# Shaping a nanobody against a DUF2314 protein

The target is a DUF2314 domain-containing protein from Agrilactobacillus.

Target sequence: MAYTLLNRTTLEKADHPSELQLATIDDKMTMVKLGFKAADGSLERMWVKVEAINGDQYRGKLINIPDRIEGLSEGDELNFTKDNIIAINNPQITYECKCADA

Starting nanobody, numbered sequentially along the chain: QVQLQESGGGLVQPGGSLRLSCAASGSISRLHYMGWYRQAPGKQRELVAAIFSRGITNYADSVKGRFTISRDNAKNTVYLQMNSLKPEDTAVYYCTADAANRPGDYWGQGTQVTVSS

Predicted starting complex, target first:
């Protein structure tokens, strides 16, 4: 296996989507961020366009060119679960913003 | 660390145009994602447009056909061309970016866009 996927539940709660946010994912306009870890421990966070949803199982295409993960290419299809999703980009979702809170 | 600097905001009449720019600087690896969010007073921050590393884009329905996101990867800069502006586009516009090799989002300080006659 050329890589494994990071499990979002190992991150701080504020650093990954809630169950409610995950429920908004669709197979039309949603991009999700996954953490890709190679066997040598290299980690790269990249975006995947969601193409199919079956319960808690997802299929999508990688939409970034890997900088660090060898053997993985833009356009590769992959399967993942909701536990692998560390961020969501969907124009139909409003988010509580953490970044500009001064 | 990555710093984002927005520019190009201002006051404009309905139907007018503005072009926002956001330059990324600092310890930059490949930025897999750049985008624009906006927040009007009393509202939650919403996604306006996002662009991924090969020009794949995502737009809010409310701006499709009027706004265009683009990026210059050599300059690590993202642009938002805003045409046919409406009063409801009035908001602070925030640039965001996501580096491939570290966790967390980067955000700019915001630039005000006001659409008013």
């Amino acid at each position: 296996m050329a890589y494994t996927l990071l499990n979002r539940t190992t991150l701080e709660k504020a650093d990954h989507p809630s169950e409610l946010q995950l429920a908004t994912i669709d197979d039309k306009m949603t991009m999700v961020k996954l953490g890709f870890k190679a066997a040598d421990g290299s980690l790269e966070r990249m975006w995947v366009k969601v193409e199919a949803i079956n319960g808690d199982q997802y299929r999508g295409k990688l939409i970034n060119i890997p900088d660090r993960i060898e053997g993985l290419s833009e356009g590769d299809e992959l399967n993942f679960t909701k536990d692998n999703i560390i961020a969501i980009n969907n124009p139909q979702i409003t988010y509580e913003c953490k970044c500009a809170d001064a | 660390q990555v710093q984002l600097q927005e520019s190009g905001g201002g006051l404009v009449q309905p139907g007018g145009s503005l072009r926002l720019s956001c330059a990324a600087s600092g310890s930059i690896s490949r930025l897999h994602y750049m985008g624009w969010y906006r927040q009007a007073p009393g509202k939650q921050r919403e996604l306006v447009a996002a662009i991924f590393s090969r020009g794949i884009t995502n737009y809010a329905d409310s701006v499709k056909g009027r706004f265009t996101i683009s990026r210059d990867n050599a300059k690590n800069t993202v642009y938002l061309q805003m045409n046919s502006l409406k009063p409801e586009d009035t908001a602070v516009y925030y640039c965001t970016a996501d580096a491939a090799n570290r966790p967390g989002d980067y955000w700019g300080q915001g630039t005000q866009v006001t659409v008013s006659s």

All structures and binding changes here are computer predictions, not measurements.

## CDR3, CDR2 and the target's strands

Trial 1 makes A100S+P103D, and predicted affinity is about unchanged. The binder's D103 forms a salt bridge with target R45, while S100 keeps the backbone hydrogen bond to R45 but loses alanine's packing against target E44. Gains and losses may cancel, and the starting design stays.

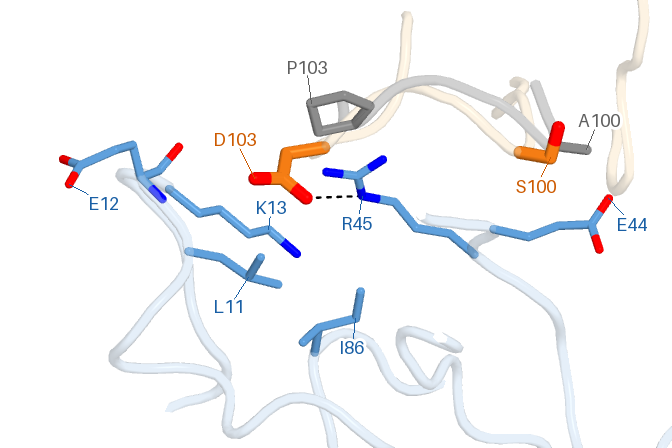
A100S+P103D near target K13, E44 and R45, with old side chains gray, new ones orange and target residues blue. Each close-up shows one of several predicted models, with close polar atoms joined by dashes; the description keeps to bonds found in a majority of the models.

With A50V+F52L+R102W, trial 2 has far lower predicted affinity and yields no reliable pose. Binder A50 and R102 only graze the target, whereas F52 rests against its M31, W47, I63 and N89. Losing an aromatic ring from that largely hydrophobic patch is a plausible cause.

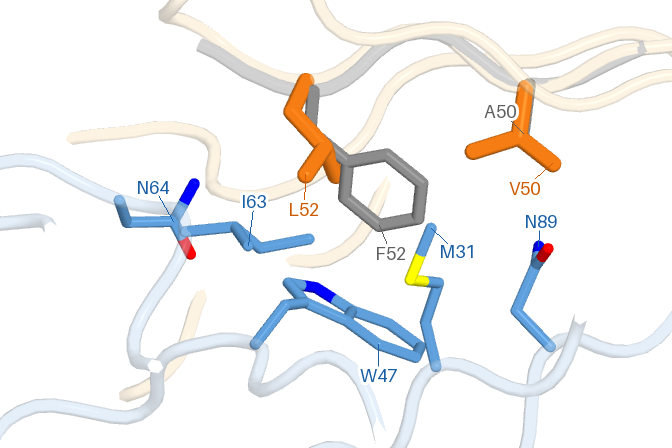
A50V+F52L laid onto the earlier pose, beside target M31, W47 and I63.

Trial 3, I56F+N58L+A100G, underperforms in silico. Its placement is uncertain, but leucine cannot reproduce the hydrogen bonds from binder N58 to target N89 and the M29 backbone, and glycine may loosen CDR3.

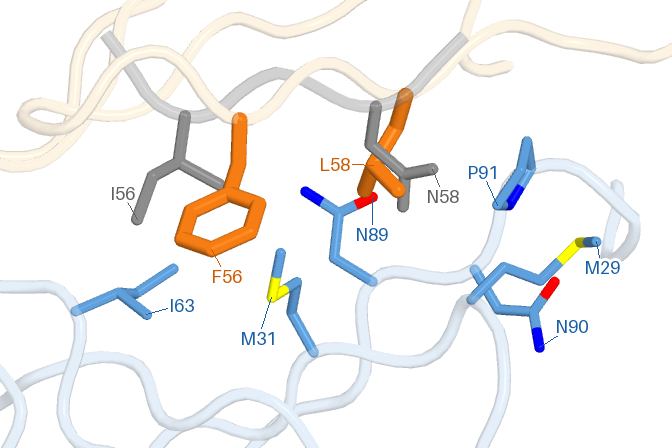
I56F+N58L near target M29, I63, N89 and P91.

## CDR1, CDR2 and the surface around target N64

Trial 4 introduces H32N+A100S, and predicted affinity is higher. Binder H32 hydrogen-bonds to target E44; the smaller N32 bonds to the target's R45 backbone instead, staying in contact with N64. S100 adds a hydrogen bond to R45 too, although binder Y33 loses its bond to target N89. Better pairing with this strand may explain the gain, and both mutations carry forward.

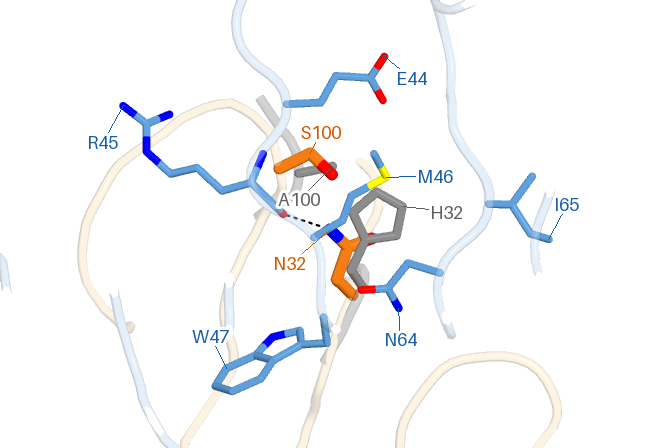
H32N+A100S beside target E44, R45 and N64.

A99S+P103D, in trial 5, performs about the same in silico as the best design so far and is not kept. Binder S99 only brushes target K33, and D103 again forms a salt bridge with target R45. That pairing may barely repay the cost of stripping water from the charges.

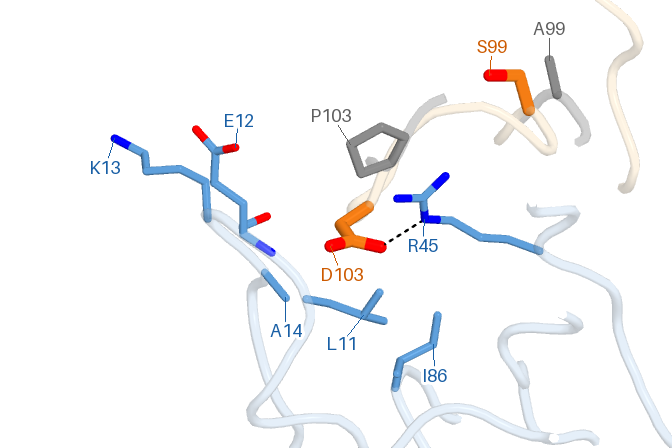
A99S+P103D with target K13 and R45.

In trial 6, N32H+S53F lowers predicted affinity. Binder H32 keeps the bond to the target's R45 backbone and F53 gains packing on target I65, but hydrogen bonds from binder 32 to target N64 and from binder R30 to the I65 backbone disappear. The added bulk seems a poor trade for them.

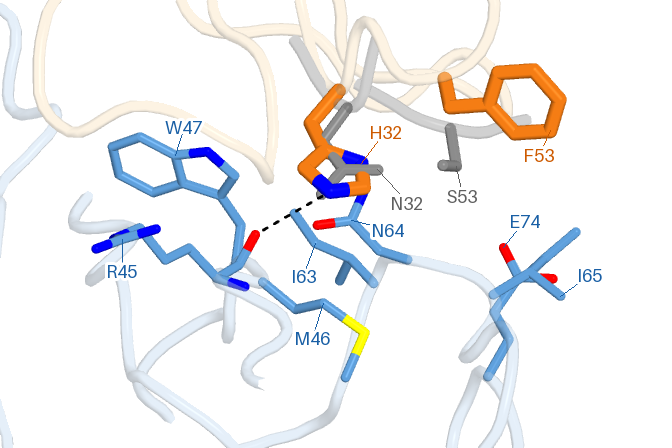
N32H+S53F among target R45, W47, N64 and I65.

Trial 7 tries F52N+R102E and underperforms heavily in silico, without a dependable pose. Binder R102 has little contact to lose, so suspicion falls on putting a small polar amide where F52 covers target M31, W47 and I63. The charge reversal could also contribute.

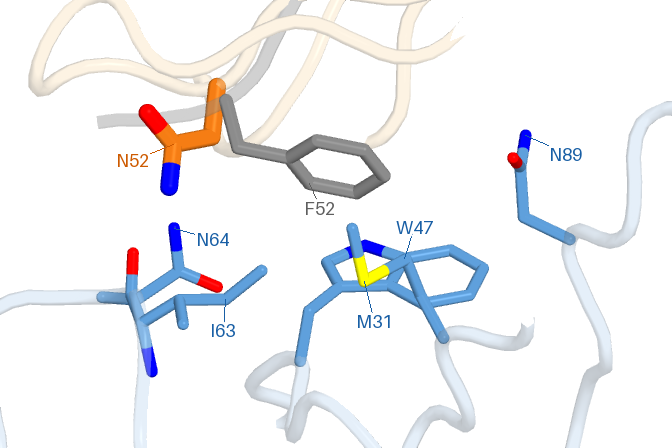
F52N laid onto the earlier pose, facing target M31, W47 and I63.

Trial 8 combines Y33P+S53R+R54N, and predicted affinity is far higher. The salt bridge to target E74 passes from binder position 54 to 53, where arginine also lies against target I65, which serine hardly reached. N54 packs against target I63, and P33 keeps tyrosine's contact with target W47.

The pose shifts, and binder N32 now bonds to target N64 and the I63 backbone, leaving R45. Arginine plausibly suits this spot because it offers a hydrocarbon stem to I65 and a charged tip to E74, though no mutation is tested alone. All three join the best design so far.

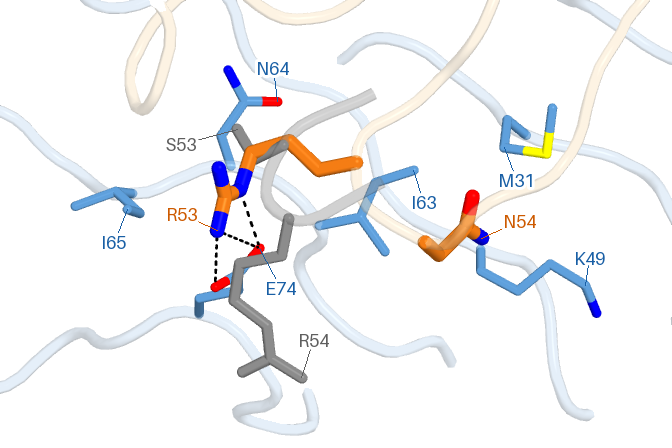
S53R+R54N beside target I63, I65 and E74.

## The polar contacts at target E44, E74 and K33

Trial 9 restores two starting residues with N32H+S100A, giving far lower predicted affinity. No convincing complex emerges. In the best design so far, S100 hydrogen-bonds to target E44, which alanine's side chain cannot do, and histidine may not fit where N32 meets target I63 and N64.

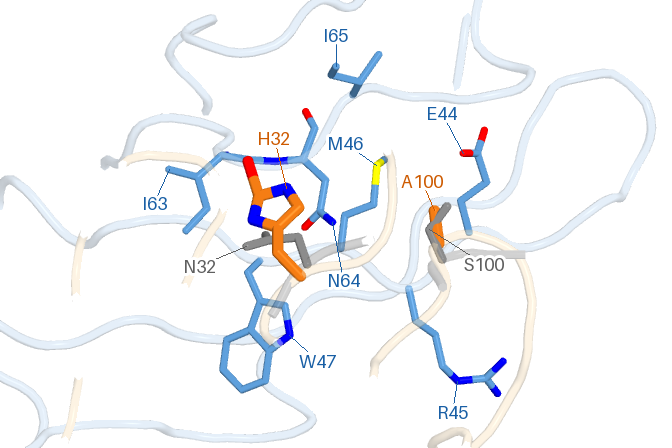
N32H+S100A near target E44, I63 and N64.

S29G+R53N+D98H, trial 10, underperforms by a wide margin in silico. Binder position 29 remains marginal, but N53 loses arginine's contacts with target I65 and E74. H98 packs against target R45 and W47 and bonds to the R45 backbone, giving up aspartate's salt bridge to target K33 and hydrogen bond to W47. The new contacts apparently cannot replace the lost charge pairs.

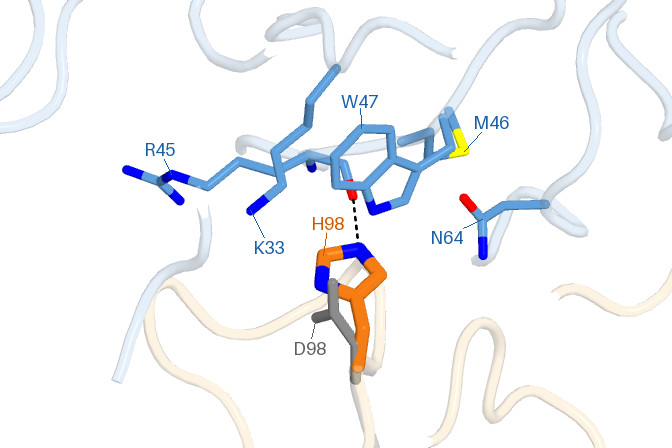
D98H beside target K33, R45 and W47.

Predicted affinity is also far lower for R53S+S100A in trial 11. The pose is unresolved, but the binder loses the charge that pairs with target E74 and the hydroxyl next to E44. Either loss could matter.

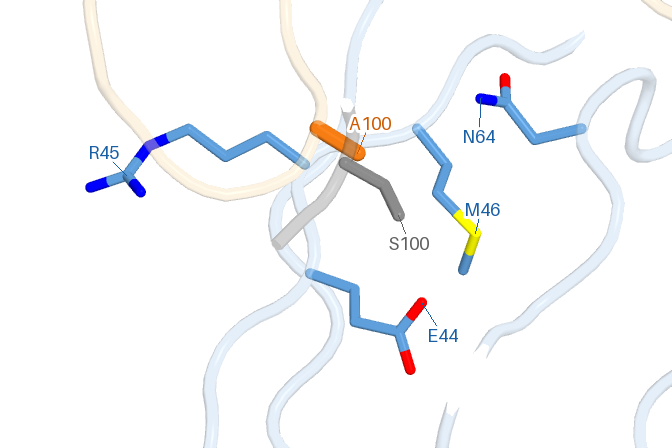
S100A near target E44, R45 and M46.

Trial 12, S29Y+R53G, strongly underperforms in silico and cannot be placed with confidence. Glycine has no side chain to reach target I65 or E74, while tyrosine adds bulk where binder S29 only skims I65.

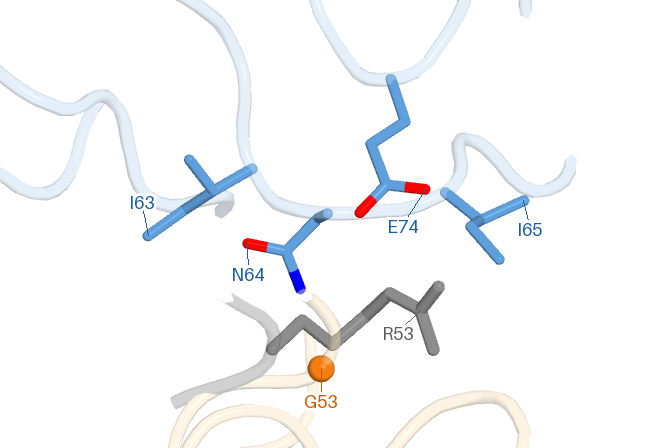
R53G with target I65 and E74.

In trial 13, N32Y+F52L+D98K sends predicted affinity far lower. With no trustworthy pose, chemistry suggests several causes: tyrosine may crowd target N64, leucine offers less surface to the W47 patch, and lysine would put a like charge beside target K33.

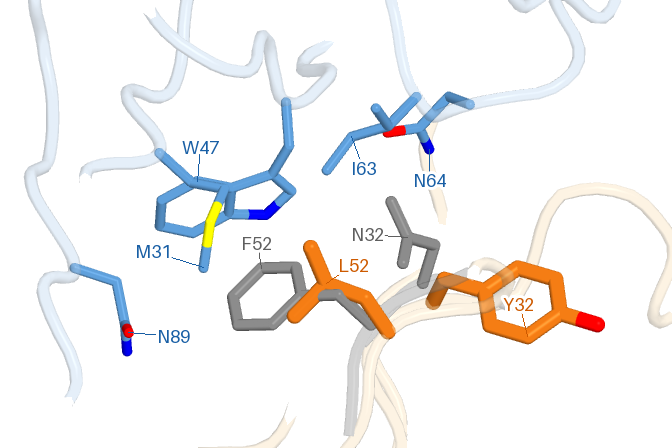
N32Y+F52L laid onto the earlier pose, near target W47, I63 and N64.

Trial 14 makes N58L+S100Y and underperforms badly in silico, leaving the binding mode unclear. Leucine gives up the amide with which binder N58 bonds to target N89, and tyrosine may be too large for serine's place against target E44 and M46.

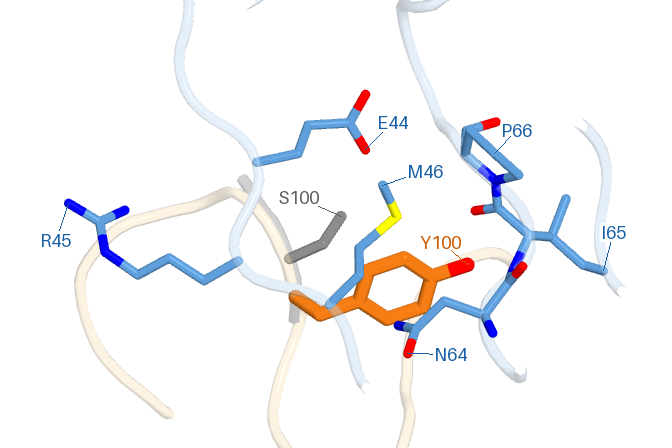
S100Y laid onto the earlier pose, beside target E44, M46 and P66.

## Where CDR1 and CDR3 meet the target

For P33I+P103Q, trial 15, predicted affinity is much lower and the pose is uncertain. Binder P33 rests on target W47, and P103 scarcely meets target R45. These contacts do little to explain the drop, though the rigid prolines may help shape their loops.

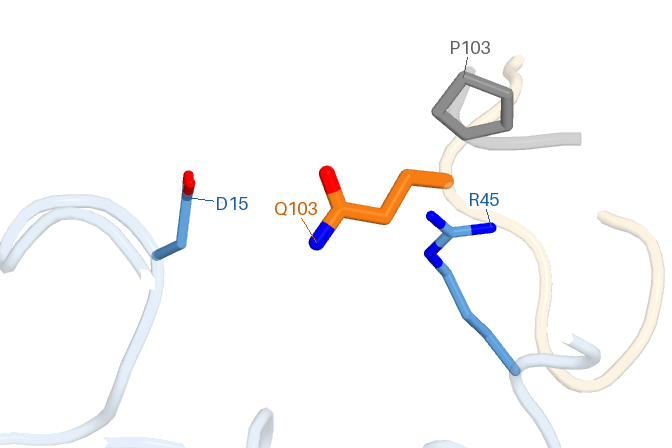
P103Q laid onto the earlier pose, with target D15 and R45.

Trial 16, N32D+T57Y+R102P, underperforms sharply in silico and gives no settled pose. Aspartate lacks the hydrogen-bond donor that binder N32 can offer the target's I63 backbone. T57 and R102 hardly touch the target, but a bulky ring or a constrained backbone could still disturb the fit.

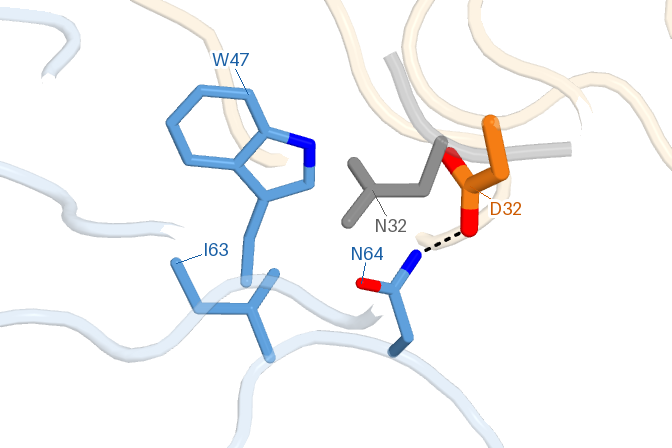
N32D beside target W47, I63 and N64.

With R30Y+N54M+S100P, trial 17 has far lower predicted affinity. The pose shifts, and binder Y30 only grazes target N64, losing arginine's salt bridge to D67 and packing on I65. P100 retains its packing and backbone bond but not the hydrogen bond to target E44. M54 lies against target I63 and E74, which seemingly does not make up for the missing polar contacts.

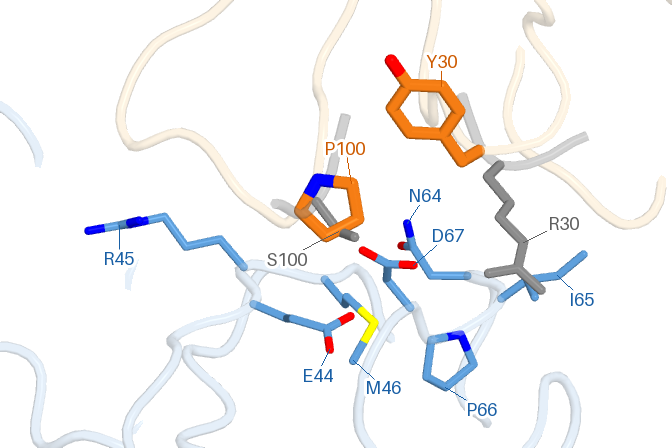
R30Y+S100P near target E44, I65 and D67.

F52V+D98S+S100T, in trial 18, greatly underperforms in silico. No clear pose is found, but valine probably cannot span the target's W47 patch, serine cannot form the salt bridge to K33, and threonine's extra methyl may crowd the strand at E44.

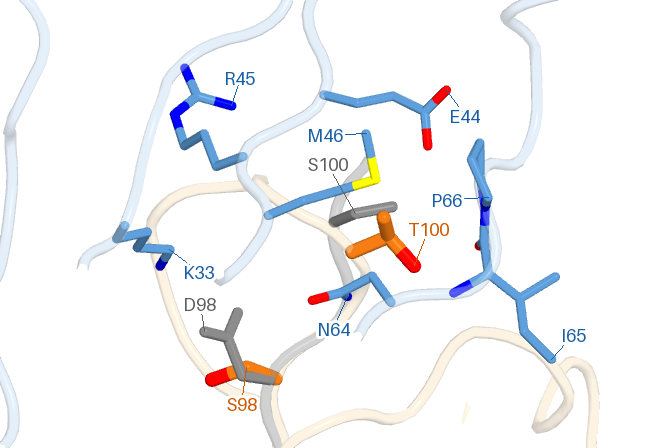
D98S+S100T laid onto the earlier pose, near target K33, E44 and M46.

Trial 19 makes L31F+R53S+S100A, and predicted affinity is far lower, again without a reliable pose. Binder L31 has no consistent target contact, and phenylalanine there does not rescue the pair of mutations from trial 11.

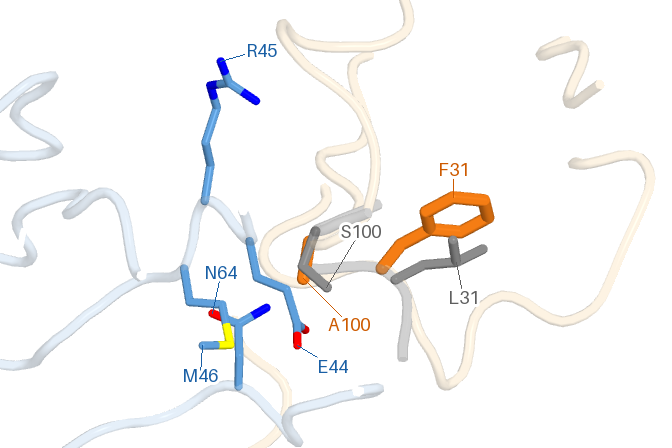
L31F+S100A with target E44, M46 and N64.

## What this target wants from a binder

The best design overall comes from trial 8. It carries H32N+Y33P+S53R+R54N+A100S and has far higher predicted affinity than the start, with an interface modelled at moderate confidence.

Final sequence: QVQLQESGGGLVQPGGSLRLSCAASGSISRLNPMGWYRQAPGKQRELVAAIFRNGITNYADSVKGRFTISRDNAKNTVYLQMNSLKPEDTAVYYCTADASNRPGDYWGQGTQVTVSS

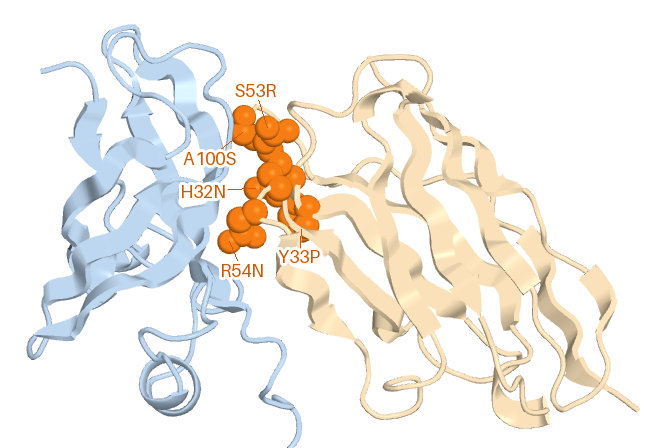
The final complex, with the target pale blue, the binder pale orange and side chains that differ from the start as orange spheres.

The predictions favor an aromatic residue at binder position 52, covering target M31, W47 and I63, with P33 also against W47 and I56 against target M29 and M31. Around this core they favor complementary charges: binder R53 with target E74, R30 with D67, and D98 with K33. Small polar side chains complete the fit, with binder N32 bonding to target I63 and N64, N58 to N89, and S100 to E44 and the R45 backbone.

Because mutations come in groups, these individual roles are inferences. The predictions argue against shrinking F52, removing those charge pairs, or trading the small hydrogen-bonding residues for bulky or nonpolar ones. An extra salt bridge from binder position 103 to target R45 brings no evident predicted gain.